The target was a Knr4/Smi1-like domain-containing protein. Its binding site spanned helices, strands and connecting loops, and presented a mixture of acidic, aromatic and small polar side chains to the binder, a nanobody (VHH).

Target sequence: MATLDDITALLGEPRFHWSDPAPWDRLEQELGVRFPADFREIADAYGPILINGQVSLDHPGHATRNLGETIKEEIGFWLEEDADQENIPSRAGALPGELLPVATGSQGETVFLRVPESPSEPWAVGVHEWDSFSFVLHEKPFGDWLLAYLKNEDATMYSSESEPGRPFYEPTK

Starting nanobody sequence: QLQLVESGGGLVQAGGSMRLSCAASRNNSDMINGWHRQAPGKQRELVAKISADVVHYADSVKGRFTISRDNTKNTVYLQMNSLKVEDTAVYYCAAQESRSSRGYWGQGTQVTVSS

All structures and binding effects described here were computed, and none was measured. Residues are numbered sequentially along each chain, not by an antibody scheme.

In the starting model, the nanobody's third binding loop (CDR3) lay against target Glu74, Phe77, Trp78 and Thr104, with binder Ser101 hydrogen-bonded to target Glu74 and Thr110. Framework residues covered target Trp130, Asp131 and Phe133, and Lys49 in CDR2 formed a salt bridge with that aspartate. Each round mutated the best design so far, called the parent, and was judged against it.

Round 1 introduced S100Y in CDR3, and predicted affinity was lower. The original serine had only grazed target Glu74 and Thr104. A tyrosine ring may have been hard to accommodate there, but the variant could not be placed reliably on the target, so the cause remained uncertain.

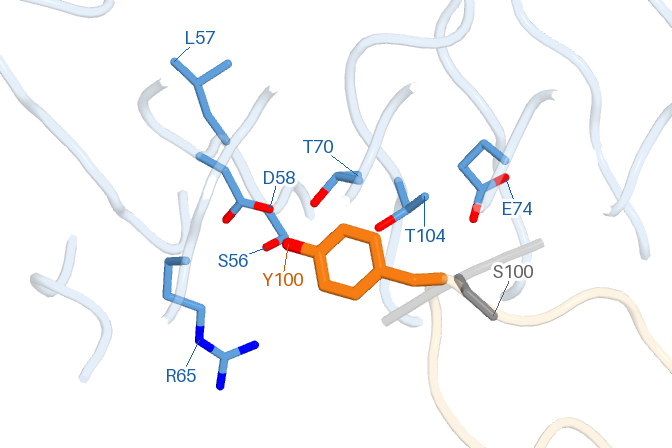
S100Y overlaid on the parent's pose near target Arg65, Glu74 and Thr104, with the old side chain in gray, the new one in orange and target residues in blue. Only one of the repeated predictions is pictured each time, with dashes for its possible hydrogen bonds; the description keeps to bonds found in a majority of the models.

Round 2 combined Q96W and S100I, which were predicted to destabilize the complex. In the parent's CDR3, Gln96 had rested against target Trp130. Both replacements added hydrophobic bulk, but without a dependable model of the complex, neither could be singled out.

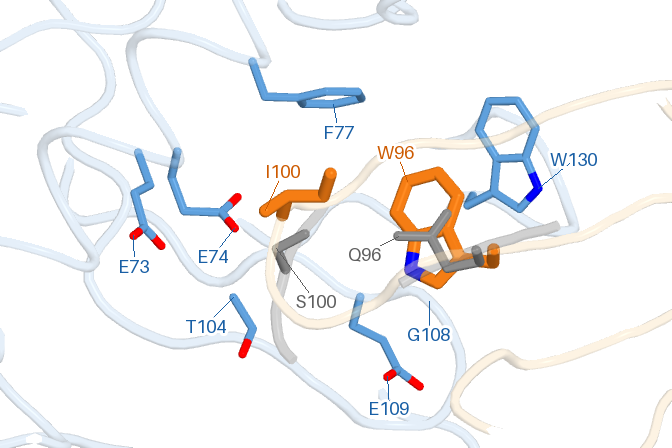
Q96W and S100I with target Glu74, Phe77, Thr104 and Trp130.

In round 3, E97Y with S100R lowered predicted affinity. Binder Glu97, also in CDR3, had made no persistent contact with the target, so no obvious interaction was sacrificed. The variant's binding geometry was uncertain, and the contacts offered no explanation.

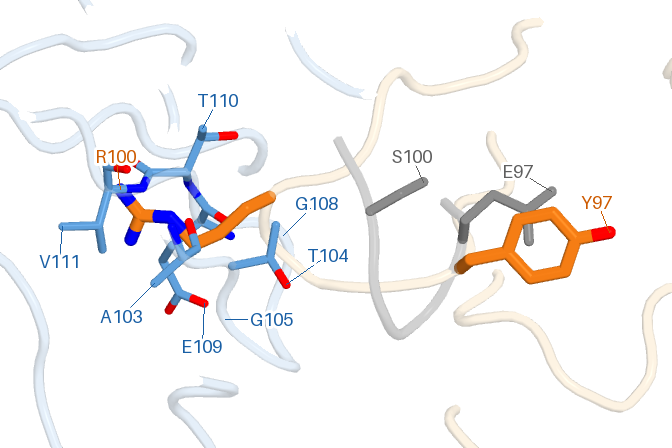
The E97Y and S100R variant overlaid on the parent's pose, near target Thr104, Gly108, Glu109 and Thr110.

Round 4 paired Q96V with S100R, and predicted affinity again fell. The glutamine that had touched target Trp130 was replaced by a shorter, branched side chain, and no trustworthy pose emerged. Every variant so far had enlarged binder residue 100, although only S100Y had done so in isolation. The starting design remained the parent.

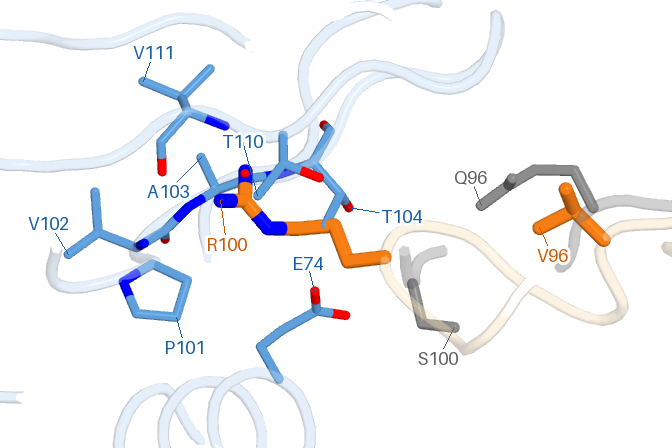
The Q96V and S100R variant overlaid on the parent's pose, near target Glu74, Thr104 and Thr110.

Round 5 made the single CDR3 mutation R99F, and predicted affinity was much higher. Binder Arg99 had formed a hydrogen bond through its backbone to target Thr104, but had also held a positive charge close to target Arg65. Phenylalanine kept that bond, packed against target Leu50, Ser56, Thr104, Gly105 and Ser106, and added a main-chain hydrogen bond with Gly105. Next door, binder Ser98 gained a hydrogen bond to the backbone of target Ser106. The mutation probably both relieved charge repulsion and covered a surface suited to a flat, nonpolar ring. It was carried forward.

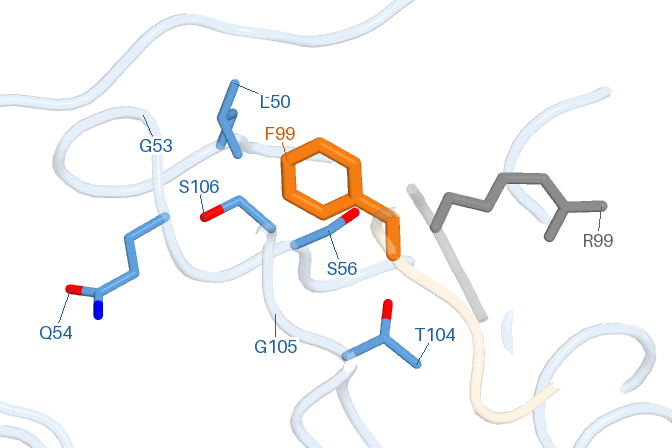
R99F with target Leu50, Ser56, Thr104, Gly105 and Ser106.

In round 6, A94M and E97T left predicted affinity essentially unchanged. Binder Ala94 had touched target Trp130 and binder Glu97 had brushed target Gly108, whereas neither new CDR3 residue made a lasting contact. Binder Ser101 gained a backbone hydrogen bond to target Trp130, while binder Phe99 lost its packing on target Thr104. These shifts may have offset each other, and the parent was retained.

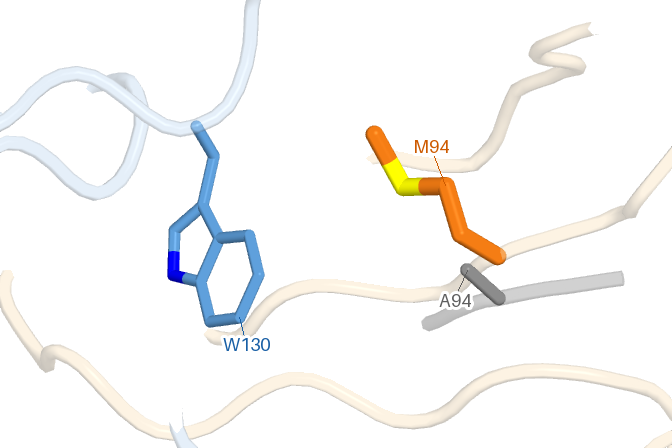
A94M with target Trp130.

Round 7 tested K49F in CDR2, which was predicted to destabilize the complex. The lysine had formed a salt bridge with target Asp131 and a hydrogen bond to target Gln107. Phenylalanine merely lay against the aspartate. The likely cost was the exchange of complementary polar interactions for a nonpolar ring beside a charged group.

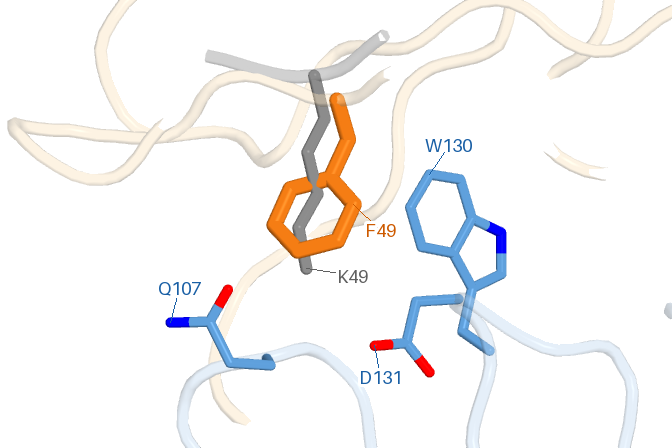
K49F with target Gln107, Trp130 and Asp131.

Round 8 combined I32Q in CDR1 with F99S, and predicted affinity dropped sharply. Binder Gln32 retained the isoleucine's contact with target Gln107 and bonded to the backbone of target Ser106, but no longer touched target Trp130. Binder Ser99 scarcely reached target Thr104, leaving none of the ring's broad packing. Binder Ser98 and Ser101 also lost their interactions with target Ser106 and Trp78, respectively. Given round 5, removal of the ring was the likelier cause, although the mutations were not separated.

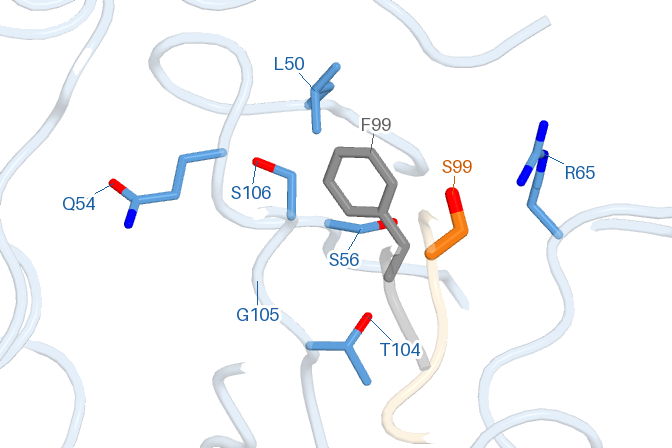
F99S with target Leu50, Ser56, Thr104, Gly105 and Ser106.

In round 9, the CDR3 mutations S98P and G103R were predicted to stabilize the complex. Binder Gly103 had made no stable contact, but arginine lay along target Trp130, formed a salt bridge with target Asp131 and hydrogen-bonded to the backbone of target Gln107. Binder Pro98 gave up the serine's bond to target Ser106, though it may have stiffened the loop. Among other shifts, target Gln107 exchanged its contacts with binder Ile32 and Lys49 for a hydrogen bond with binder Ser51. The arginine offered the more visible explanation, but the gain belonged to the pair, and both were carried forward.

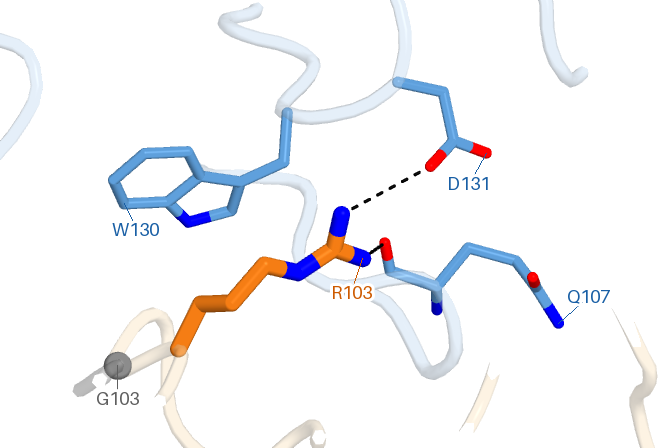
G103R with target Gln107, Trp130 and Asp131.

Round 10 introduced K49R and R103I, giving lower predicted affinity. Binder Arg49 preserved the salt bridge with target Asp131 and added contacts with target Gln107. Binder Ile103 still touched target Trp130 but could supply neither the arginine's salt bridge nor its hydrogen bond. New hydrogen bonds from binder Leu46 and Gln96 apparently did not compensate, suggesting that packing alone was insufficient at position 103.

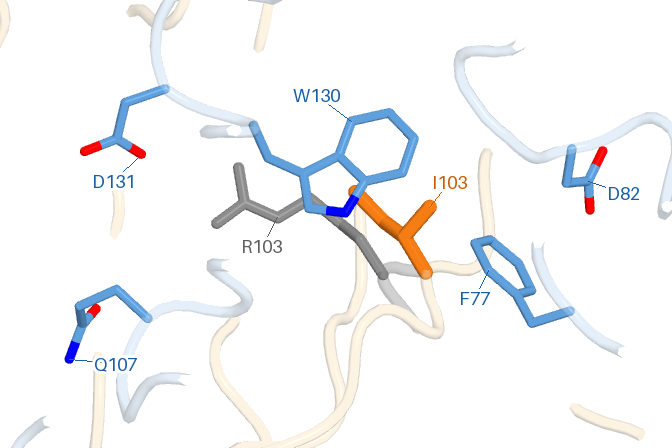
R103I with target Phe77, Gln107, Trp130 and Asp131.

Round 11 applied Q96R and S101M, which were predicted to destabilize the complex severely. In the parent, Gln96 had packed against target Gln107 and Gly108, while Ser101 had hydrogen-bonded to target Glu74, Thr110 and, through its backbone, Trp130. Methionine lacks the serine hydroxyl and needs more room, so it may have disrupted this network. The variant had no reliable pose, however, and the new arginine could also have contributed.

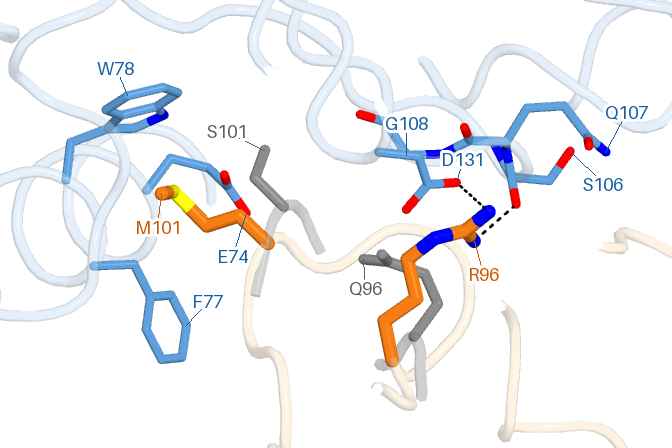
Q96R and S101M with target Glu74, Phe77, Trp78, Gln107 and Gly108.

With N28T and S100K in round 12, predicted affinity was higher. Binder residue 28, in CDR1, had no steady contact before or after. Binder Ser100 had only skimmed the surface, whereas lysine packed against target Glu73 and formed a salt bridge with it. Binder Ile32 and Lys49 also regained their contacts with target Gln107. The new charge pair plausibly explained the gain, although S100K was not tested alone. Arginine at this position had fared poorly in rounds 3 and 4, so side-chain shape, the accompanying mutations or the since-altered loop may have mattered as well as charge. Both mutations entered the parent.

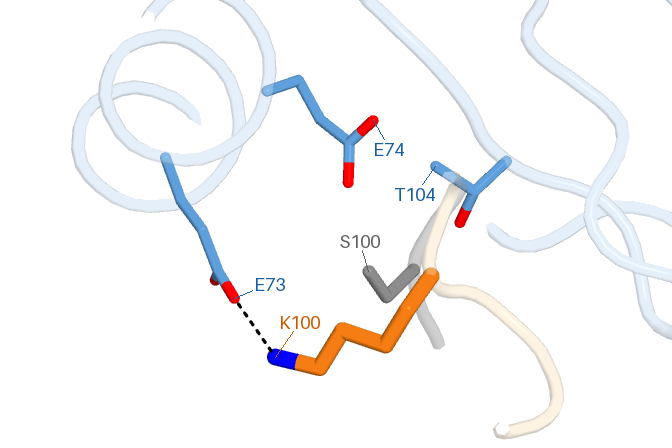
S100K with target Glu73, Glu74 and Thr104.

Round 13 tested R102L in CDR3, and predicted affinity decreased. Leucine preserved the arginine's packing on target Phe77 but lost its salt bridge with target Glu80. Nearby contacts also shifted, and binder Arg103 lost its bond to the backbone of target Gln107. This position appeared to favor a side chain that could both lie against the ring and reach the acid.

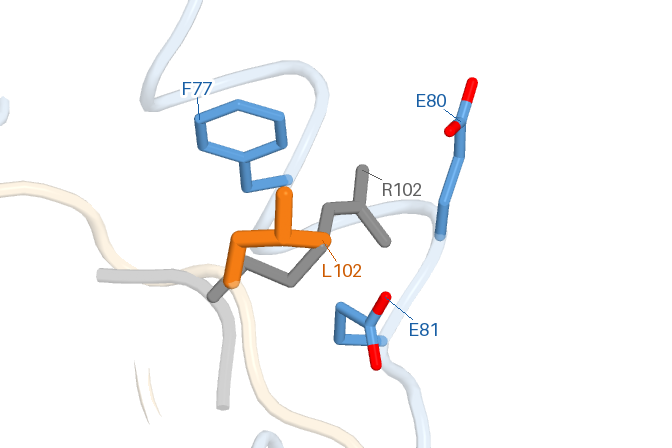
R102L with target Phe77, Glu80 and Glu81.

In round 14, V55T and R103T were predicted to destabilize the complex. Binder residue 55, in CDR2, did not engage the target consistently in either form. Binder Thr103 touched and hydrogen-bonded to target Trp130, but lacked the arginine's links to target Asp131 and Gln107. Binder Ile32, His36 and Gln96 gained contacts with the same tryptophan, which seemingly could not replace those polar interactions.

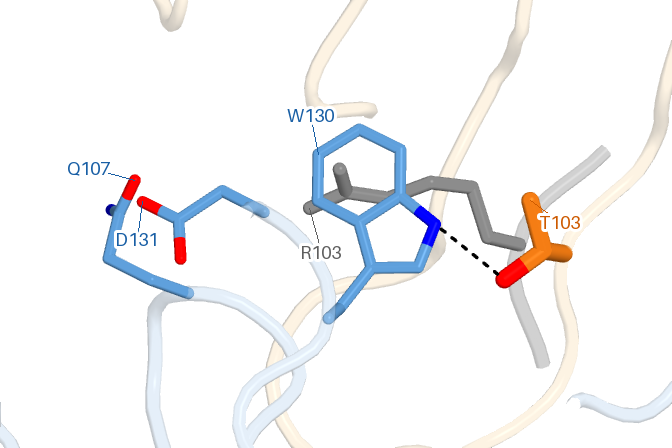
R103T with target Gln107, Trp130 and Asp131.

Round 15 combined Q96K with R103L, and predicted affinity was much lower. Binder Lys96 packed against target Gly108 and Trp130, where glutamine had touched Gln107 and Gly108. Binder Leu103 contacted target Phe77 and Trp130 but forfeited the arginine's salt bridge and hydrogen bond. Target Trp130 also lost its interactions with binder Ser101 and Trp105. The result fitted the other replacements of Arg103, though its greater size could not be assigned to either mutation.

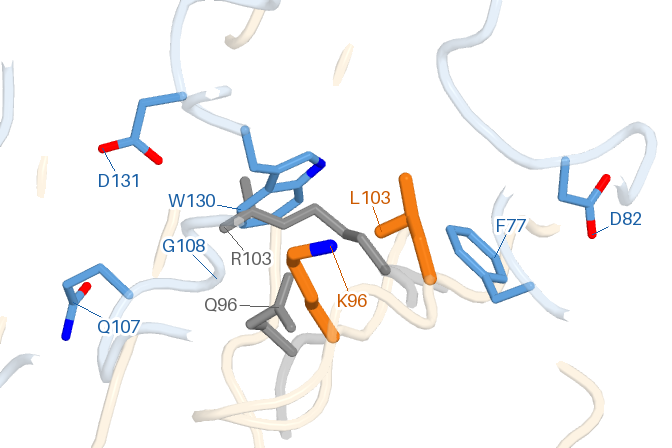
Q96K and R103L with target Phe77, Gln107, Gly108, Trp130 and Asp131.

The best design overall came from round 12 and carried N28T, S98P, R99F, S100K and G103R. Its predicted affinity was much higher than that of the starting nanobody, and its interface was modelled with confidence.

Final nanobody sequence: QLQLVESGGGLVQAGGSMRLSCAASRNTSDMINGWHRQAPGKQRELVAKISADVVHYADSVKGRFTISRDNTKNTVYLQMNSLKVEDTAVYYCAAQEPFKSRRYWGQGTQVTVSS

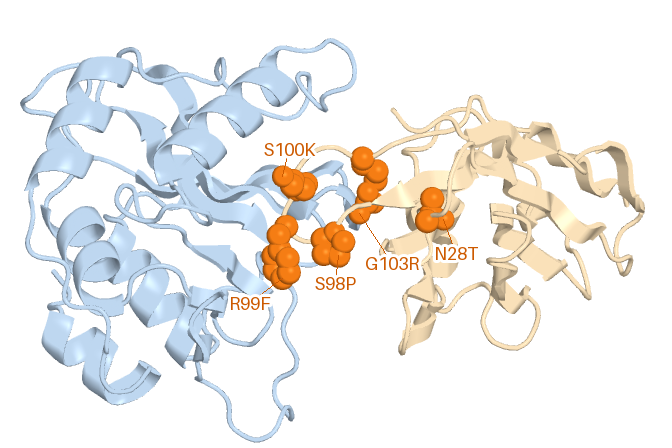
The final complex, with the target in pale blue, the binder in pale orange and side chains that differ from the start as orange spheres.

Taken together, the predictions favored a binder whose CDR3 combined an aromatic anchor with positive charges placed beside target acids. The clearest preference was for phenylalanine at binder position 99, against target Leu50, Ser56, Gly105 and Ser106. Single mutations also supported binder Lys49 opposite target Asp131 and binder Arg102 beside target Phe77 and Glu80. Paired mutations pointed, less directly, to binder Arg103 across target Trp130 and Asp131, binder Lys100 beside target Glu73, and a small hydrogen-bonding serine at binder position 101 facing target Glu74 and Thr110. Framework packing on target Trp130, Asp131 and Phe133 completed the modelled interface.

The predictions disfavored arginine at binder position 99, near target Arg65, and uncharged replacements at binder positions 49, 102 and 103, even when these still packed against the target. Every variant that replaced binder Gln96 or Ser101 also fared worse, although each carried a second mutation. Added hydrophobic bulk was favored at position 99, but not where it displaced a salt bridge.